# Mutating a nanobody against a Bordetella nucleotidyltransferase domain protein

The target is a nucleotidyltransferase domain-containing protein from *Bordetella bronchiseptica*: MRHLDRVIEWLLVALDLADVTGVWLYGSYVRGAPDARDVDVMVRFKDGRADHAVKLRRRIEAEFEREFALPLHAIFLSEKEFREEATRVFVVLREAQRIK

The binder, a nanobody (VHH), started as: QVQLVESGGGLVQAGDSLRLSCAASGLISSIDAMGWFRQAPGREREFVASINWSTGNTYGTDSVKGRFAISRDNAKNTMYLQMNSLKPEDTAVYYCAALVVDKGGNPSIYWGQGTQVTVSS

Predicted complex (target, then binder):
Amino acid sequence: MRHLDRVIEWLLVALDLADVTGVWLYGSYVRGAPDARDVDVMVRFKDGRADHAVKLRRRIEAEFEREFALPLHAIFLSEKEFREEATRVFVVLREAQRIK
Amino acid sequence: QVQLVESGGGLVQAGDSLRLSCAASGLISSIDAMGWFRQAPGREREFVASINWSTGNTYGTDSVKGRFAISRDNAKNTMYLQMNSLKPEDTAVYYCAALVVDKGGNPSIYWGQGTQVTVSS
């Protein structure tokens, strides 16, 4: 099993929540760069769930680094923020792989 | 469902200005953002600037800050990139792009064919 496949499987389990409406991997790790030093993920979640999203982000960043010995850099956006931050979303989605 | 046509590229001298245009057609009411990307020989395509289609809010990369300005003309469904104080390092193919998020929340990016900008010293 490739290292990326293990990362995807782990993230899908960790983010298997009704509040999470989309997950995208991006950056040098997804492009297969041999010297990638971290994993970048964008997570979209339901409006009105910011408190839960903050706790979830902190948990998965800590648990991911413990599991893989690589930092996870997570951007969490609500459904509303996803549209309001379209200029930043645009930059991410240029290279992203949607996993959920 | 969205077609994008760039124009305004060309060969210019260092210090000159150019204005790129990108005309959008098709399902233009569904566009969430538009932007400019560029690709120099031997380099990866890089973000230049973007504009939120509903709010008009803009975002731009640091390397062009203060020299390039993105804008739109609502009546013409056209986005512009005003490029001032051009440097040889700005030489690239410039691509117009549009971000559409459908009713189900699924994003798509539509690309233009690109326009060449060449800045000689």

The site was a mostly helical surface running from target F82 to R94, flanked by strand residues W24, R44 and R98. In the starting model, the nanobody's CDR1 and CDR2 loops lay near target R83 to T87, its framework met F90, V91 and R94, and CDR3 reached across to the strands.

Every structure and every effect on binding described here was computed, not measured. Numbering is sequential along each chain and follows no antibody scheme. Each mutant was made from, and compared with, the best nanobody so far, called the working design.

## 1. G35→P + V101→L

G35 in CDR1 grazed target F90, while V101 in CDR3 rested against target F82 and R83. Predicted affinity decreased, and the starting sequence remained the working design. The mutant could not be placed reliably on the target, so there were no new contacts to explain the loss.

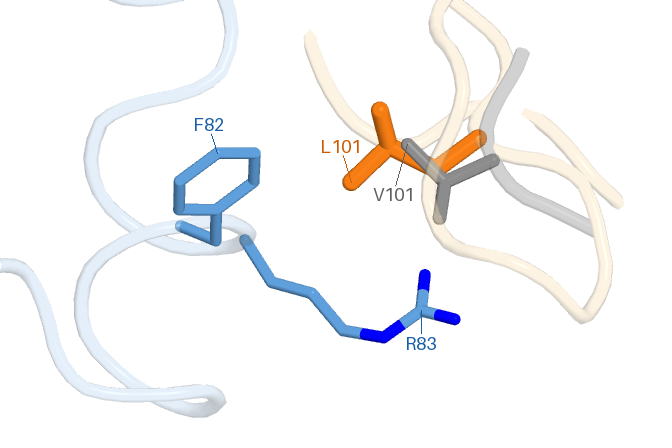
V101→L beside target F82 and R83, with the old side chain in gray, the new one in orange and target residues in blue. These views use one predicted model apiece and draw its polar contacts as dashes; the description keeps to bonds found in a majority of the models.

## 2. Y59→F + N106→A

Y59 in CDR2 leaned on target T87, and N106 in CDR3 hydrogen-bonded to target R98. This mutant ranked lower and was dropped, its position on the target uncertain. Both mutations removed polar groups, and alanine's side chain cannot hydrogen-bond to arginine, but either change could have been responsible.

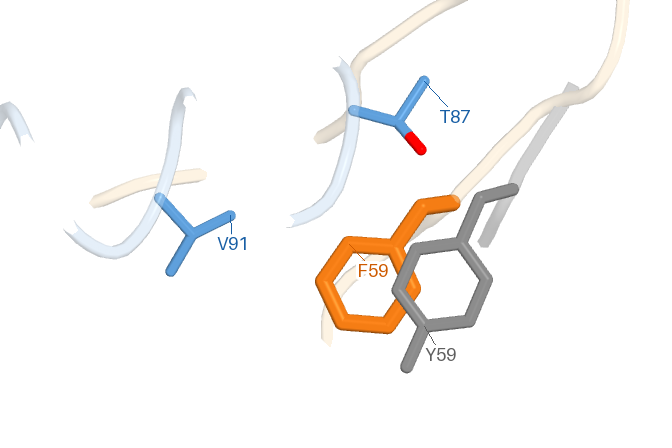
Y59→F near target T87 and V91.

## 3. D32→T + G35→P + N106→D

D32 in CDR1 formed a salt bridge with target R83, G35 skimmed target F90, and N106 held its hydrogen bond to target R98. Predicted affinity increased, and this became the working design.

T32 gave up the salt bridge but still lay against R83. P35 made fuller contact with the F90 ring, and D106 paired its negative charge with R98. Elsewhere, binder S50 gained a hydrogen bond to target T87, binder F47 moved from target V91 to T87, and binder I109 reached target R94. Better burial of F90 and the new charge pair are plausible causes, though no mutation was isolated. Proline at 35, also present in mutant 1, could evidently be accommodated.

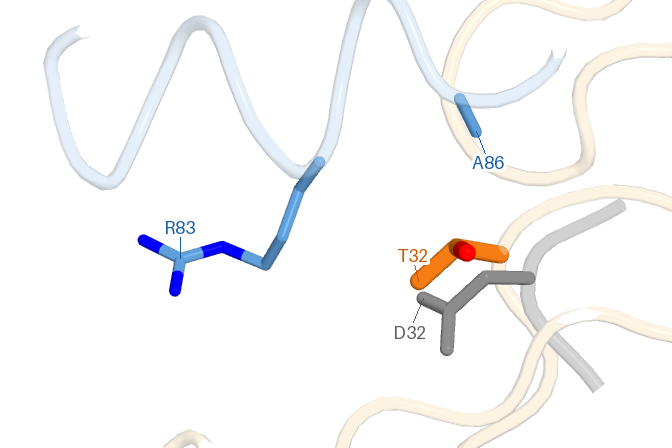
D32→T beside target R83 and A86.

## 4. S50→V + P107→M

S50 in CDR2 hydrogen-bonded to target T87, and P107 in CDR3 nestled among target W24, F82 and L93. The pair was predicted to bind much more weakly and was discarded.

The nanobody shifted on the target. V50 still touched T87 but had no hydroxyl to bond with it, and M107 met F90 in place of proline's partners. Binder A33 and F37 also lost their contacts with target A86 and R94, respectively. The polar anchor and the compact proline may both have helped set the binding orientation.

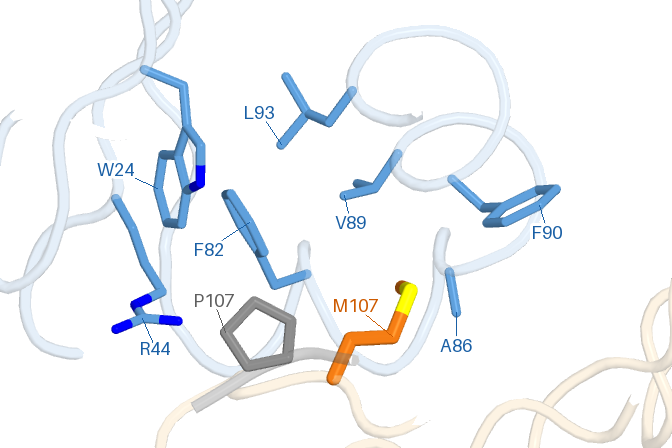
P107→M with target W24, F82, F90, L93 and neighboring residues.

## 5. A98→R + G105→Y

In CDR3, A98 had only marginal contact with target F90, and G105 made a backbone hydrogen bond to target R44. Predicted affinity fell sharply, so neither mutation was kept. No dependable binding geometry emerged. Glycine permits backbone shapes that other residues resist, which may matter at 105, and an extra positive charge may have suited this arginine-rich site poorly.

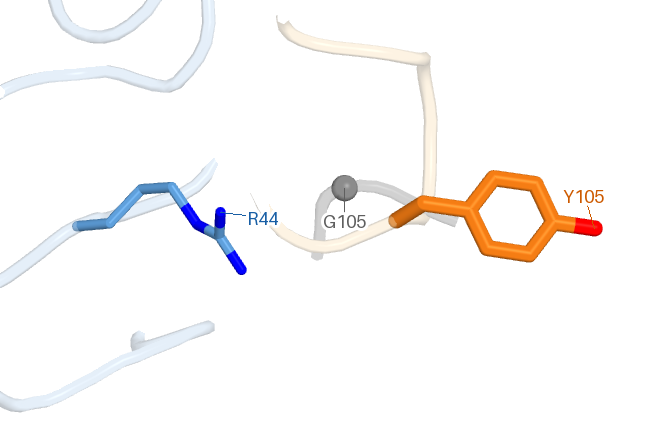
G105→Y next to target R44.

## 6. A33→W + S54→F + G105→W

A33 in CDR1 sat against target A86, S54 in CDR2 brushed target R83, and G105 bonded through its backbone to target R44. The mutant ranked far lower and was set aside. Its placement was unresolved, but three large aromatic groups in place of tiny residues could well have crowded the interface.

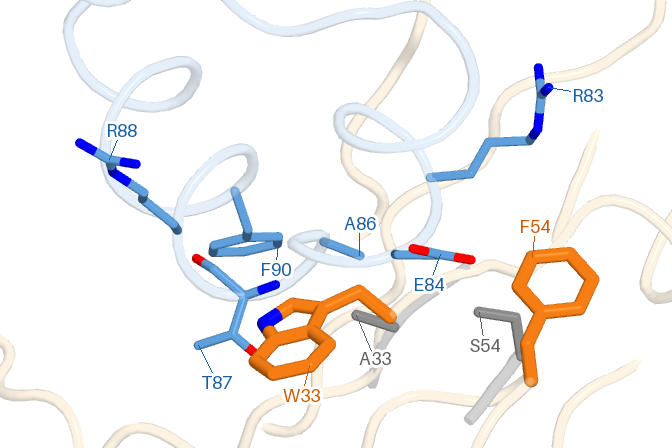
A33→W and S54→F, with the mutant laid onto the earlier design's pose, near target R83, E84, A86, T87 and F90.

## 7. T55→D + Y59→F + P107→S

In CDR2, T55 and Y59 lightly touched target E84 and T87, respectively, while P107 contacted target W24, F82 and L93. Predicted affinity was much lower, and the working design stood. The model offered no trustworthy complex. Aspartate might be repelled by E84, and serine would offer the hydrophobic patch less than proline did, but these effects cannot be separated from that of Y59→F.

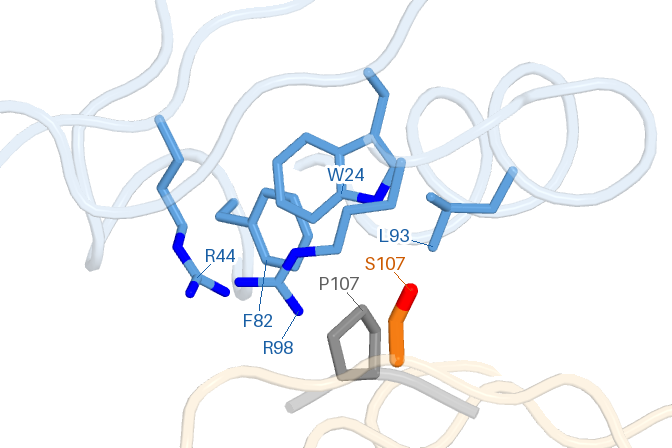
P107→S, with the mutant laid onto the earlier design's pose, among target W24, R44, F82, L93 and R98.

## 8. T32→I + N52→F + Y59→G

T32 lay against target R83, N52 in CDR2 hydrogen-bonded to the backbone of target E84, and Y59 just reached target T87. These mutations were expected to reduce affinity greatly and were abandoned. The binding mode was uncertain. Phenylalanine cannot reproduce asparagine's hydrogen bond, which is one possible cause among the three changes.

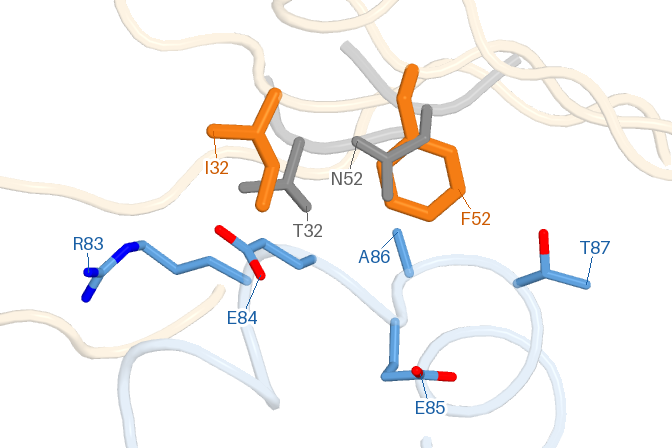
N52→F and T32→I along target R83 to T87.

## 9. T32→N

This single mutation replaced the threonine resting on target R83. It ranked far lower, so T32 stayed. With no credible placement, the contacts gave no explanation. Threonine's branched, partly nonpolar side chain may suit this spot better than an amide does.

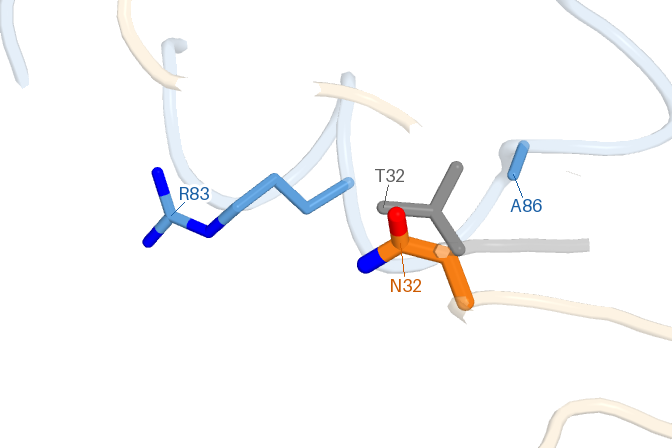
T32→N near target R83 and A86.

## 10. N57→K + V101→L

N57 in CDR2 had no consistent contact with the target, and V101 now touched only target F82. The mutant was predicted to bind more tightly and took over as the working design.

K57 likewise found no lasting partner, whereas the longer L101 spanned both F82 and R83. That extra reach is the likelier explanation, although an indirect effect of lysine cannot be excluded. The same leucine was part of the lower-ranking mutant 1, so its value may depend on the surrounding sequence.

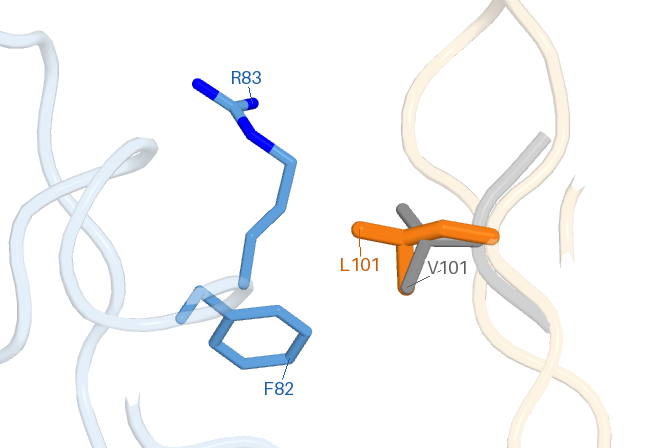
V101→L alongside target F82 and R83.

## 11. T55→F + I109→S

T55 now rested on target E84, and I109 in CDR3 covered target F90, L93 and R94. Predicted affinity decreased steeply, and the mutant was rejected. It had no well-defined position on the target. A small, polar serine would probably leave that largely hydrophobic surface poorly covered, and the ring at 55 may have added to the cost.

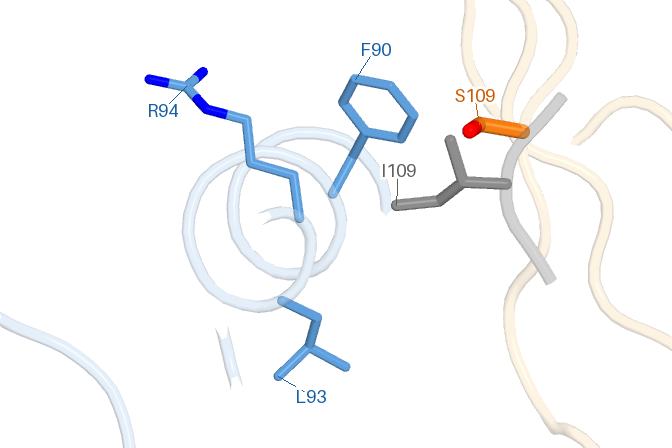
I109→S facing target F90, L93 and R94.

## 12. T55→Y + L99→M

T55 contacted target E84, while L99 in CDR3 lay across target A86, V89 and F90. This combination ranked far below the working design and went no further. Y55 and M99 kept the same partners as the residues they replaced, so the contacts did not explain the drop. Touching the same residues need not mean fitting them equally well.

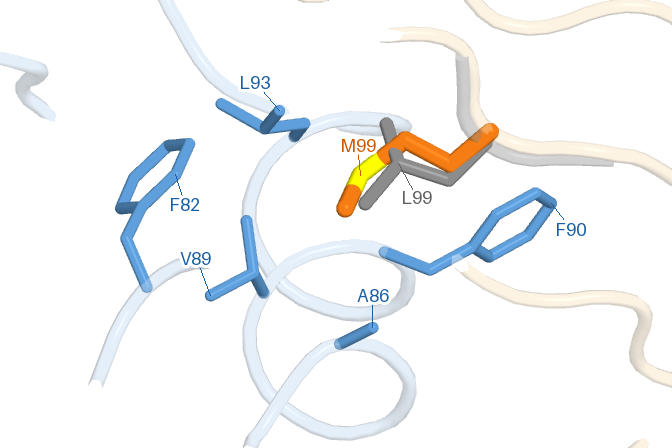
L99→M with target F82, A86, V89, F90 and L93.

## 13. Y59→F

Here the only change was removal of the hydroxyl from Y59, which leaned on target T87. Predicted affinity was far lower, and tyrosine was retained. The complex could no longer be modelled with confidence. The hydroxyl therefore seems to matter, though no hydrogen bond to the target accounted for it. Its loss may also have hurt mutants 2 and 7.

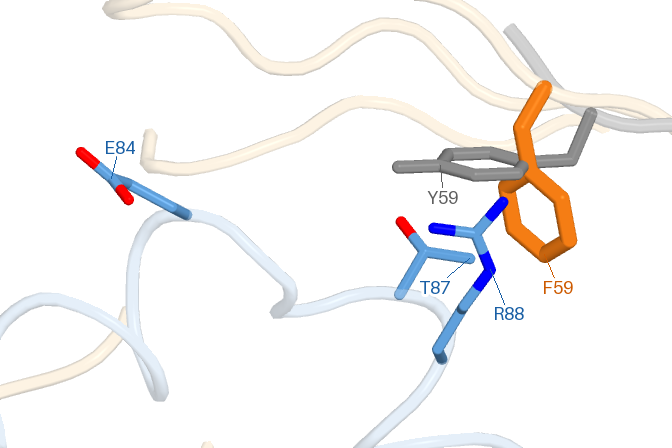
Y59→F near target E84, T87 and R88.

## 14. P35→Y + A97→D

Both P35 and CDR3 residue A97 pressed against target F90. The mutant was predicted to bind far more weakly and was not carried forward. Its pose was unreliable, but tyrosine may have been too large for the space, and burying aspartate against a phenyl ring is usually costly.

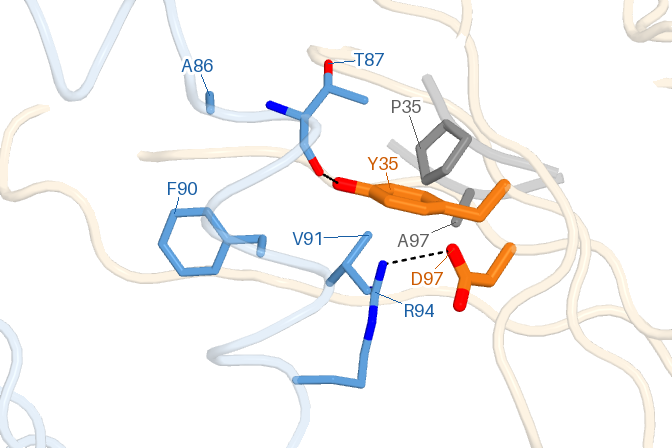
P35→Y and A97→D around target F90, with A86, T87, V91 and R94 nearby.

## 15. N52→S + I109→V

N52 hydrogen-bonded to the backbone of target R83 and E84, and I109 touched target F90, L93 and R94. Although both substitutions were conservative, the mutant ranked far lower and was discarded. No convincing complex was obtained. Each new side chain was shorter and may have fallen short of its partners.

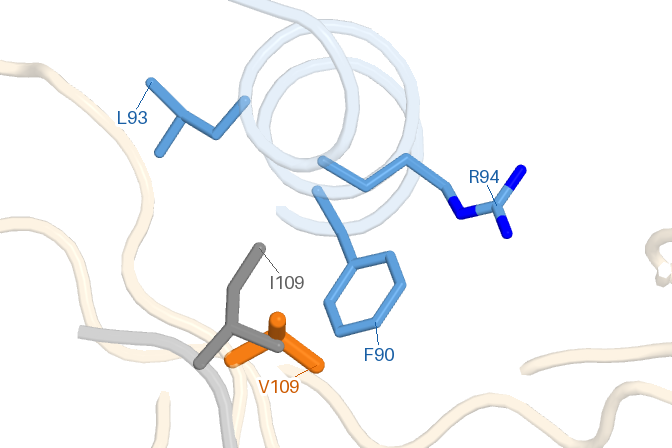
I109→V, with the mutant laid onto the earlier design's pose, beside target F90, L93 and R94.

## 16. L101→P

L101 bridged target F82 and R83. Proline was expected to reduce affinity substantially, so leucine remained. The model could not settle on a placement. Proline has less reach and constrains the backbone, so it may have both lost contact and distorted CDR3.

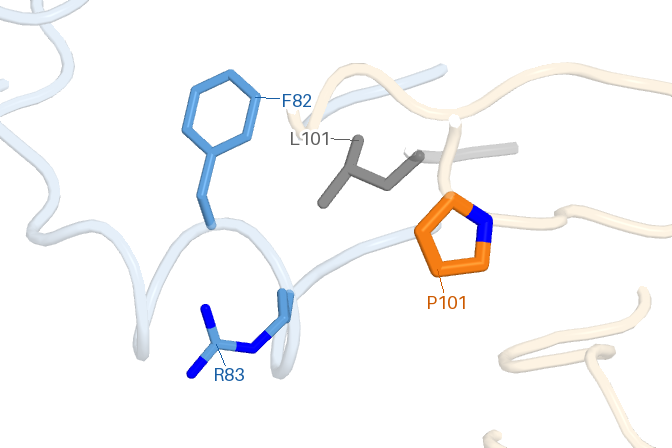
L101→P next to target F82 and R83.

## 17. A33→V

The methyl group of A33 touched target A86. With valine there, predicted affinity was higher, and the mutant became the working design.

V33 contacted target A86, T87 and F90, while binder L99 exchanged A86 for target L93. Because this mutation was made alone, the gain belongs to it, probably through filling a small gap against the helix. The tryptophan in mutant 6 may have overfilled the same space.

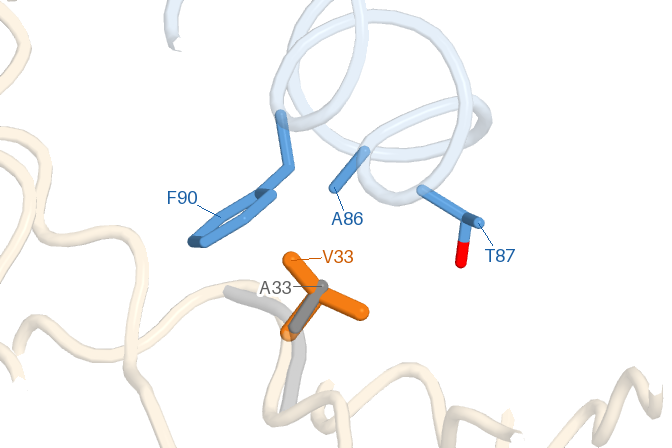
A33→V against target A86, T87 and F90.

## 18. V33→A + G105→S

V33 touched target A86, T87 and F90, and G105 kept its backbone bond to target R44. Predicted affinity dropped a long way, leaving the working design unchanged.

A33 reached only A86, and S105 had no stable target contact. Binder T32 and L99 picked up A86, with T32 also meeting R83 and L99 leaving L93. Undoing the valine presumably explained part of the loss. The vanished R44 bond suggests that even a small side chain is unwelcome at 105, in keeping with mutants 5 and 6.

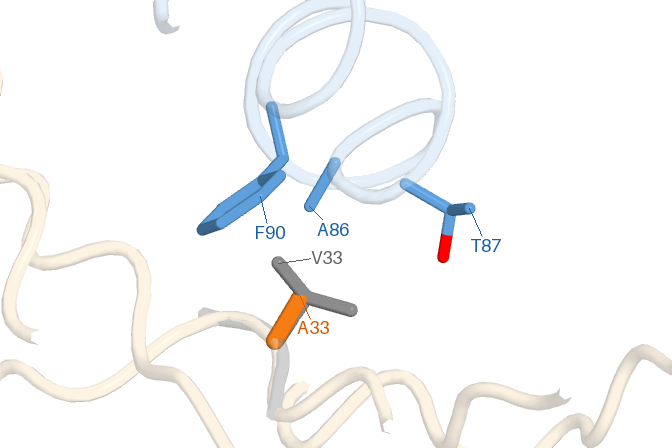
V33→A near target A86, T87 and F90.

## 19. Y59→F + L101→F + I109→V

Y59 grazed target T87, L101 lay on target F82 and R83, and I109 spanned target F90, L93 and R94. The mutant ranked much lower and was not adopted.

F59 and F101 kept the same partners, but V109 no longer reached R94. Binder N52 lost its hydrogen bonds to the target backbone, and binder L99 slipped from target L93 to A86. These losses may explain the result, though Y59→F had already been very costly alone.

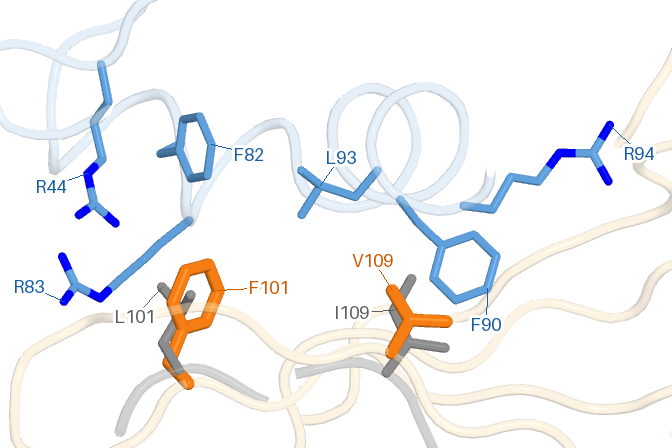
I109→V and L101→F with target R44, F82, R83, F90, L93 and R94.

## The final design

The best design overall was mutant 17: QVQLVESGGGLVQAGDSLRLSCAASGLISSITVMPWFRQAPGREREFVASINWSTGKTYGTDSVKGRFAISRDNAKNTMYLQMNSLKPEDTAVYYCAALVLDKGGDPSIYWGQGTQVTVSS

It carried D32→T + A33→V + G35→P + N57→K + V101→L + N106→D. It ranked far higher than the starting nanobody, and its interface was predicted with confidence.

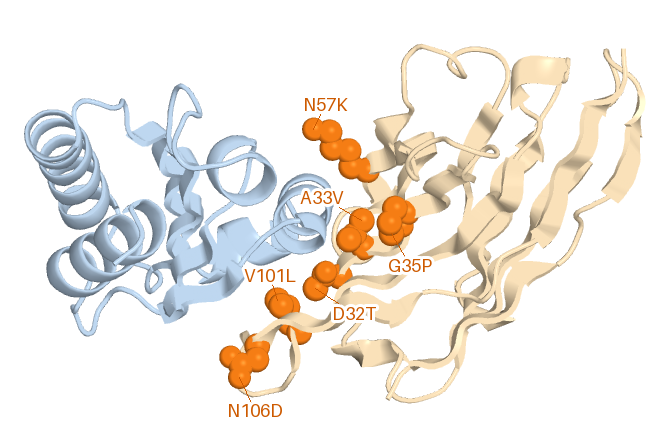
The final complex, with the target in pale blue, the binder in pale orange and side chains that differ from the start as orange spheres.

## What this target wants from a binder

The predictions favor close nonpolar packing around target F90. Binder V33, P35 and A97 supplied compact side chains there, L99 and I109 extended the cover to target L93, and framework F37 and W111 met both F90 and target R94. Nearby, they favor leucine at 101 against target F82 and R83, and proline at 107 against target W24, F82 and L93.

Around this core, the models favor well-placed polar groups: binder S50 bonding to target T87, N52 to the target backbone at R83 and E84, the G105 backbone to target R44, and D106 pairing with target R98. Binder R45 ended up close to the like-charged target R94, a possible weakness that was never tested.

The clearest changes to avoid, each tested alone, were T32→N, Y59→F and L101→P. Evidence from combined mutations also argues against any side chain at 105, aromatic bulk at 33, 35 or 55, charge at 97, and shorter residues at 52 or 109. Overall, the predictions favor modest additions of nonpolar volume that leave the polar anchors intact.